The surface covered by this nanobody, on a bacterial CYTH domain-containing protein, combines strands, loops and helices, with hydrophobic patches among charged and polar side chains. All structures and binding outcomes here are model predictions, not experimental findings.

Target: MATNHEIEFKQMITASIYNKLQEKYFKDSVLFKQVNYYIDTPDFKLKEHRSALRIRVKDNQYEMTLKTPAKVGLLEYNYIVDIKPEMNLIISNDNLPDDIRQIIVEQFGVKDTTLSILGALTTYRQETKYKGDLLVLDKSEYFDTTDYELEFEVKDYNQGLQKFQSLLNELNLEHHQPLNKVQRFFKKKETLSNNIN

Starting nanobody: EVKLVESGGGLVQPGGSLRLSCAASGSDFTLSLMGWYRQTPGKQRDLVADIFSNGYTNYGDSVKGRFTISRDNTKNTVYLQMNSLKPEDTAVYYCYGLDFFGDEYWGQGTQVTVSS

Residues are numbered sequentially along each chain, not by an antibody scheme. Each mutant is made from the best design so far and compared with it.

Phe101→Trp, in CDR3, comes out behind in the prediction. The phenylalanine lies among target Lys47, Arg50, Ser51, Ala52 and Phe186, whereas the tryptophan mutant cannot be placed reliably. The larger indole may not fit this site.

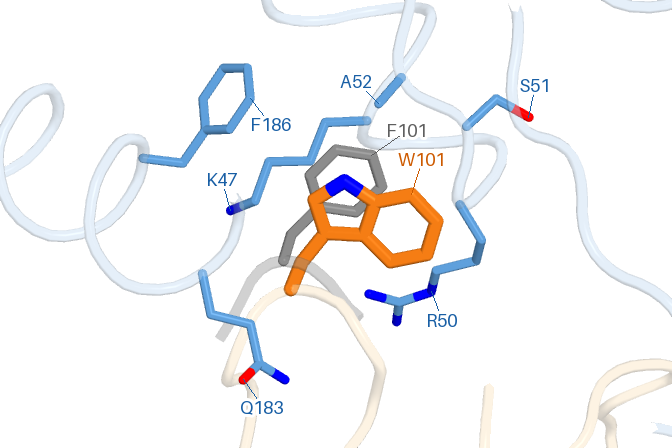
Phe101→Trp near target Lys47, Arg50 and Phe186, with the old side chain gray, the new one orange and target residues blue. In every panel, a dashed line is a polar contact in that particular model; a bond that most other predictions lack is treated as absent in the text.

Phe52→Gln, in CDR2, leaves the prediction about level. The ring rests against target Gln177, which the glutamine only grazes, so this contact seems to contribute little. Phe52 stays.

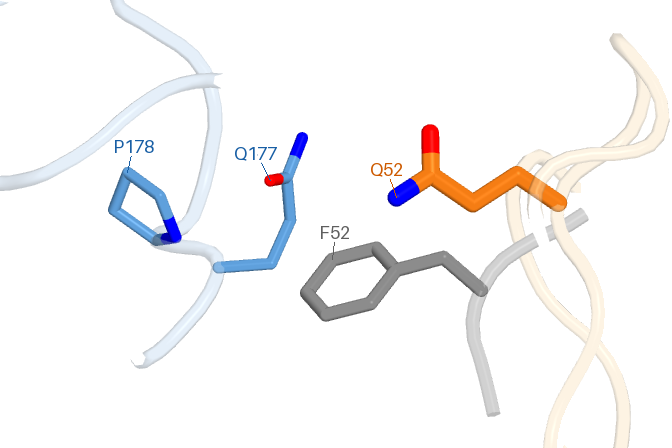
Phe52→Gln beside target Gln177 and Pro178.

With Phe100→Ser, in CDR3, the mutant falls behind in the prediction. The phenylalanine covers target Ala52, Leu74 and Val182, and with serine the model finds no dependable binding arrangement. A small polar side chain probably leaves this hydrophobic patch uncovered.

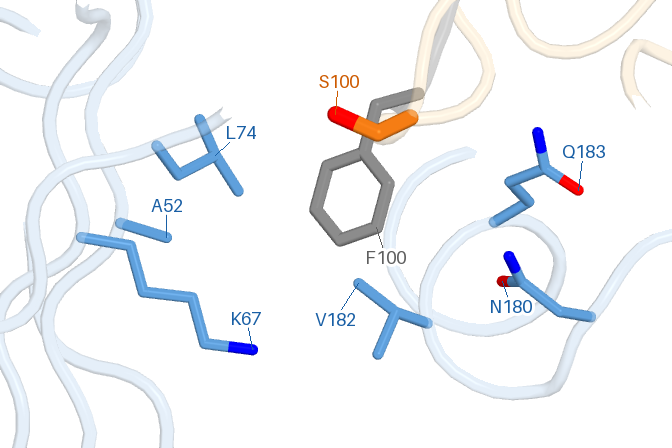
Phe100→Ser with target Ala52, Leu74 and Val182.

Phe29→Trp + Asn58→Asp makes no clear predicted difference. In CDR1, tryptophan keeps the contact with target Arg50 and trades Pro69 for Lys67 and Leu74. In CDR2, aspartate loses the asparagine's faint contact with target His175, His176 and Gln177. Binder Asn54 and Gly55 gain hydrogen bonds to the target's Glu8 backbone and Tyr157, respectively, without net benefit. Neither mutation is kept.

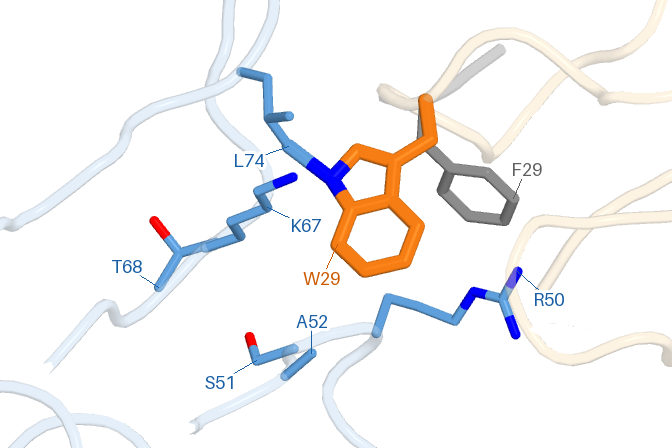
Phe29→Trp near target Arg50, Lys67 and Leu74, with the old binder laid onto the new pose.

Ser32→Asp + Glu104→Asp comes out ahead in the prediction. Asp32 in CDR1 hydrogen-bonds to target Gln183, as serine did, and Asp104 in CDR3 preserves the salt bridge with target Lys187. Binder Asn54 gains a bond to the target's Glu8 backbone, while binder Phe101 loses contact with Lys47. A better geometry for the same polar pairs is plausible, but neither mutation can be credited alone. Both enter the best design so far.

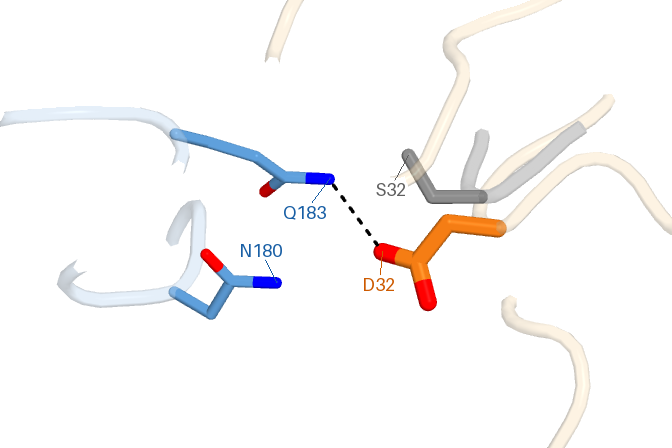
Ser32→Asp beside target Asn180 and Gln183.

For Tyr56→Trp, in CDR2, the prediction is essentially unchanged. Both rings lie against target Phe9, Leu161, His175 and Gln177. Tryptophan also reaches Tyr157 but gives up the hydrogen bond to His175, and binder Asn54 loses its bond to Glu8. Gains and losses may cancel, and the mutation is dropped.

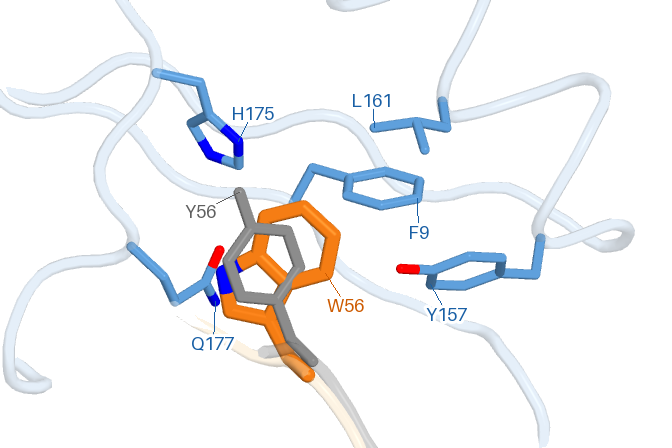
Tyr56→Trp among target Phe9, Tyr157, Leu161, His175 and Gln177.

Asn58→Gln + Gly102→Gln ends up behind in the prediction. Beforehand, Asn58 hydrogen-bonds to the backbone of target Gln177, and the backbone of Gly102 in CDR3 bonds to target Lys187. The mutant's position on the target is uncertain. A longer amide could overshoot its partner, or a side chain replacing glycine could strain the loop, and this pair cannot separate the two.

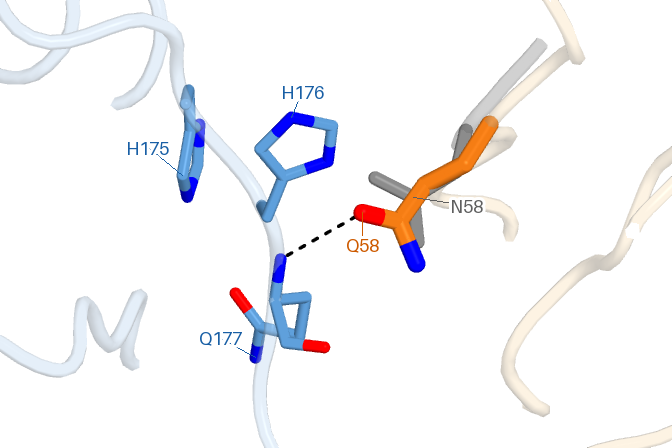
Asn58→Gln near target His175, His176 and Gln177.

Tyr56→Pro comes out far ahead in the prediction. Proline still meets target Phe9 and Gln177, but loses the tyrosine's contacts with Leu161 and His175, hydrogen bond included. Binder Asn58 now nestles against Gln177, while binder Asn54 loses its bond to Glu8. These contacts do not explain so large a gain. Proline restricts the backbone and may hold CDR2 in a suitable shape, which neither tyrosine nor tryptophan would enforce. Pro56 is carried forward.

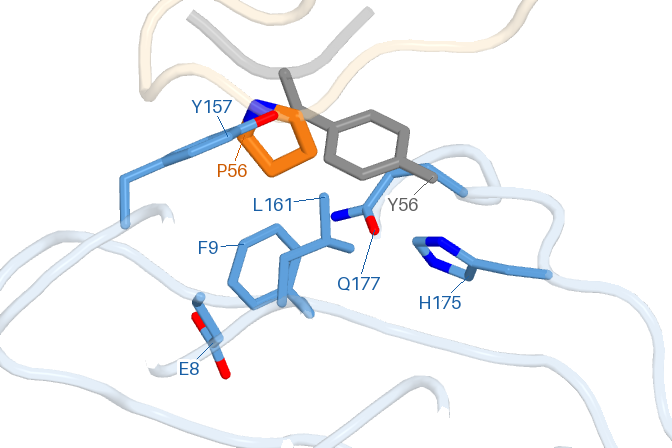
Tyr56→Pro with target Phe9, Leu161, His175 and Gln177.

Asp103→Thr, in CDR3, moves ahead in the prediction. Aspartate forms a salt bridge with target Lys47 but also sits near the negative charge of target Glu190. Neutral threonine hydrogen-bonds to Lys47, probably keeping a useful link without the repulsion. Nearby, binder Asp99 gains contact with Arg50, and binder Phe100 gains Gly73 and a backbone bond to Asn180. Phe100 loses target Val182, and Phe101 loses target Phe186. Thr103 joins the best design so far.

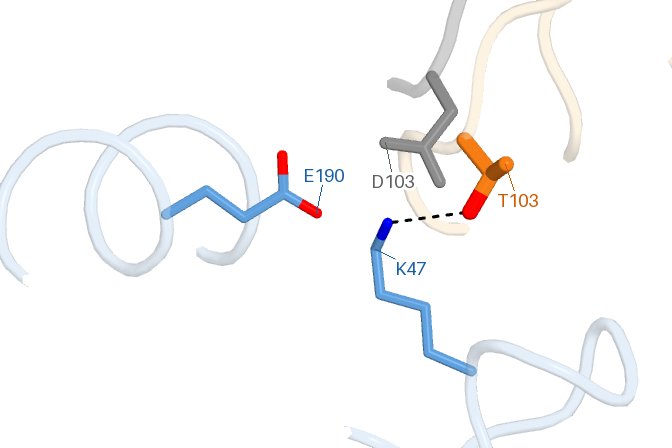
Asp103→Thr with target Lys47 and Glu190.

The prediction puts Phe101→Tyr + Gly102→Thr behind. Tyrosine hydrogen-bonds to target Asp40 and trades Lys67, Leu74 and Val182 for Lys47 and Phe186. Threonine replaces glycine's backbone bond to target Lys187 with bonds to Lys47 and Glu190 and contact with Phe186. Binder Tyr105 gains a bond to Arg50, but binder Thr103 and Asp104 lose their links to Lys47 and Lys187. The new bonds seem not to repay the displaced ones, though either mutation could be responsible.

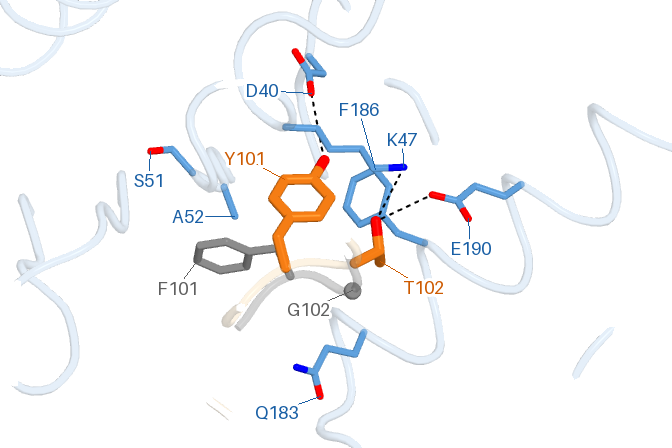
Phe101→Tyr + Gly102→Thr among target Asp40, Lys47, Phe186 and Glu190.

Leu33→Lys + Asp99→Asn also trails in the prediction. Position 33 in CDR1 only brushes target Leu179 with either side chain. Asn99 in CDR3 keeps the backbone bond to target Gln183 but loses the aspartate's contact with Arg50, and binder Leu98 parts from Leu179. Removing an acid near an arginine could be costly, as could placing a charge near a leucine.

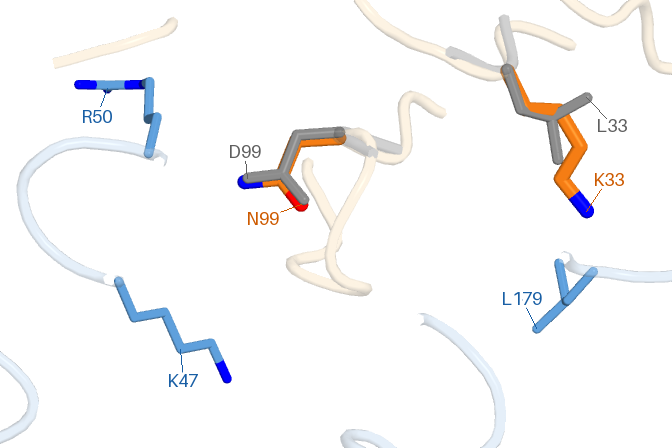
Leu33→Lys + Asp99→Asn near target Lys47, Arg50 and Leu179.

Asn54→Ser + Asp99→Ile comes out far behind in the prediction. Asn54 in CDR2 only skims target Asn4, Glu6 and Glu8, whereas Asp99 contacts Arg50 and bonds through its backbone to Gln183. No trustworthy complex emerges for the mutant. Losing the acid is the likelier cause, in line with the Asn99 mutant, although neither tests position 99 alone.

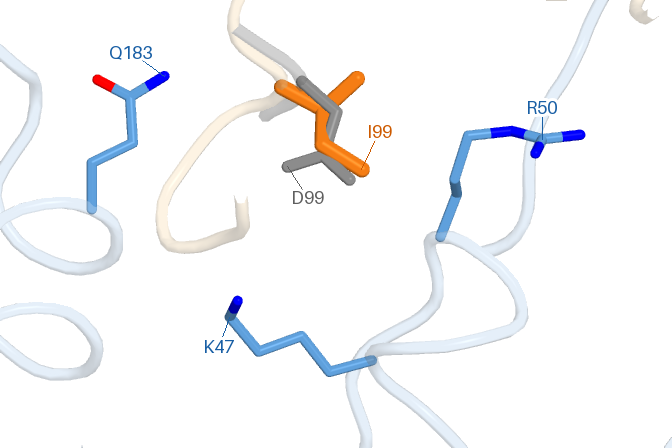
Asp99→Ile near target Lys47, Arg50 and Gln183, with the mutant laid onto the earlier design's pose.

Thr30→Ile, in CDR1, holds about even in the prediction. Threonine hydrogen-bonds to the backbone of target Lys71, while isoleucine, lacking a hydroxyl, makes only light contact with Ala70, Lys71 and Gly73. The bond appears dispensable, but the mutation offers no gain and Thr30 stays.

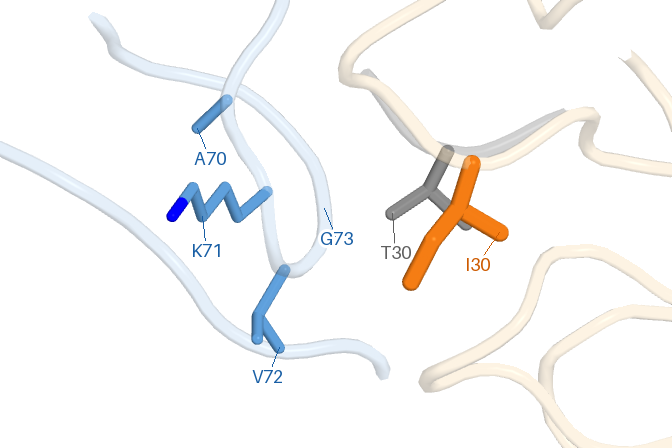
Thr30→Ile beside the target loop from Ala70 to Gly73.

With Phe100→Tyr + Tyr105→Val, the prediction hardly moves. Tyr100 keeps the contact with target Leu74 and the backbone bond to Asn180, but loses Gly73. Val105 in CDR3 gives up a marginal contact with target Arg50, which now forms a salt bridge with binder Asp99 and also engages binder Thr103. Unlike serine, tyrosine retains the ring at position 100, which may explain why it is tolerated. The pair is not kept.

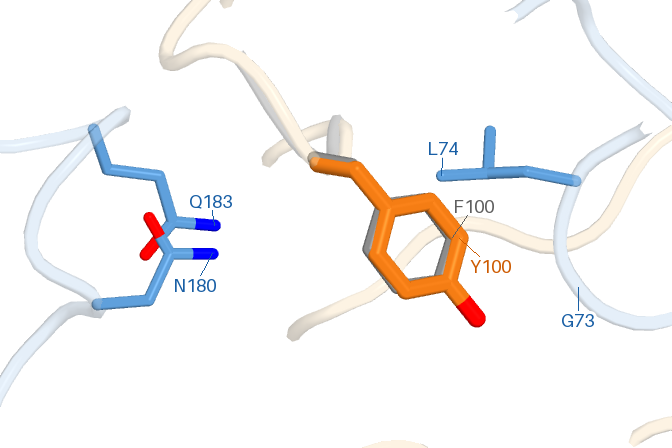
Phe100→Tyr with target Gly73, Leu74 and Asn180.

Phe101→Ile comes out neither ahead nor behind in the prediction. Phenylalanine here touches target Arg50, Ser51, Ala52, Lys67, Leu74 and Val182, while isoleucine keeps Ala52 and meets Lys47 and Phe186 instead. Binder Phe100 trades Gly73 for Lys67, and binder Asp99 loses contact with Arg50. Given the tryptophan and tyrosine mutants, the site seems to suit a nonpolar side chain no larger than phenylalanine, aromatic or not. Phe101 stays.

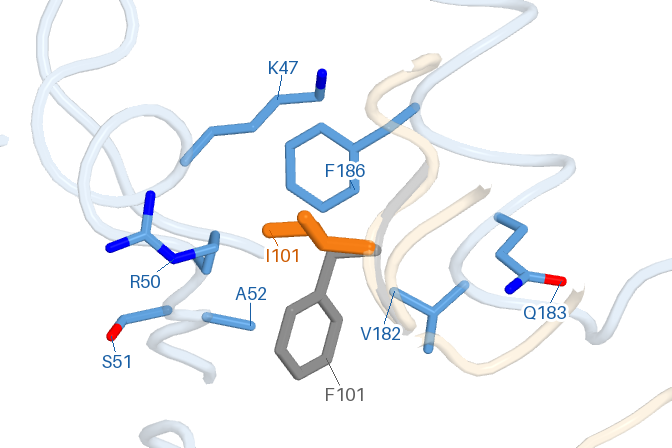
Phe101→Ile among target Lys47, Ala52, Val182 and Phe186.

Asn58→Lys lands behind in the prediction. Asparagine fits against target His176 and Gln177 and bonds to the Gln177 backbone, whereas lysine just grazes His176. Binder Gly55 loses its bond to Tyr157, and binder Pro56 leaves Phe9. Framework Asp61 is no longer close to the like charge of target Glu174, but this does not compensate. With glutamine also in a losing mutant and aspartate tolerated earlier, a short side chain seems to seat CDR2 best.

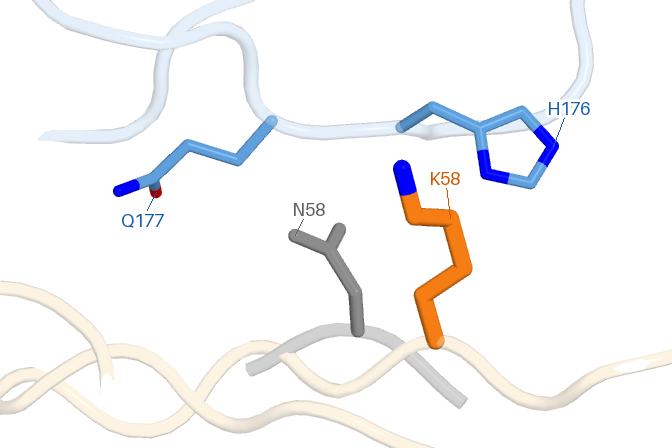
Asn58→Lys beside target His176 and Gln177.

The best design overall carries Ser32→Asp + Tyr56→Pro + Asp103→Thr + Glu104→Asp. It comes out far ahead of the starting nanobody in the prediction, and its interface is modelled with confidence.

Final nanobody: EVKLVESGGGLVQPGGSLRLSCAASGSDFTLDLMGWYRQTPGKQRDLVADIFSNGPTNYGDSVKGRFTISRDNTKNTVYLQMNSLKPEDTAVYYCYGLDFFGTDYWGQGTQVTVSS

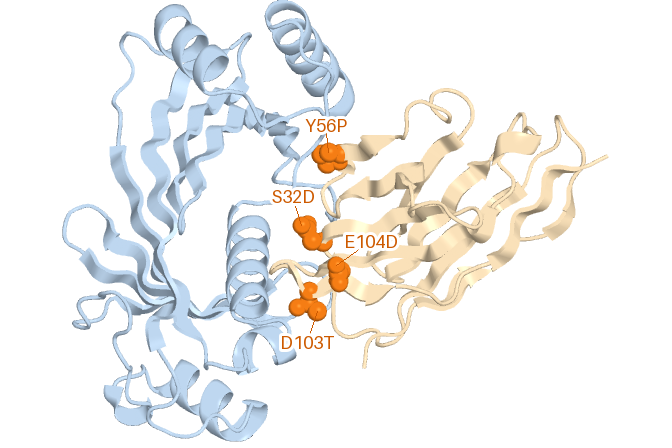
The final complex, with the target pale blue, the binder pale orange and side chains that differ from the start as orange spheres.

For this target, the predictions favor a CDR3 with a hydrophobic center and polar flanks. Binder position 100 suits an aromatic ring against target Leu74, and position 101 a phenylalanine or isoleucine near Ala52. Around them, the favored residues are aspartate at 99 near target Arg50, neutral threonine at 103 by Lys47, and aspartate at 104 facing Lys187. Aspartate at 32 facing target Gln183 and glycine at 102 are also favored, though the evidence for these and for positions 99 and 104 comes from paired mutations. In CDR2, the predictions favor proline at 56 against target Phe9 and Gln177, and a short asparagine at 58 that reaches the Gln177 backbone, while position 52, like 30 in CDR1, looks forgiving. They argue against serine at 100, tryptophan at 101, long side chains at 58, and an acid at 103 close to target Glu190.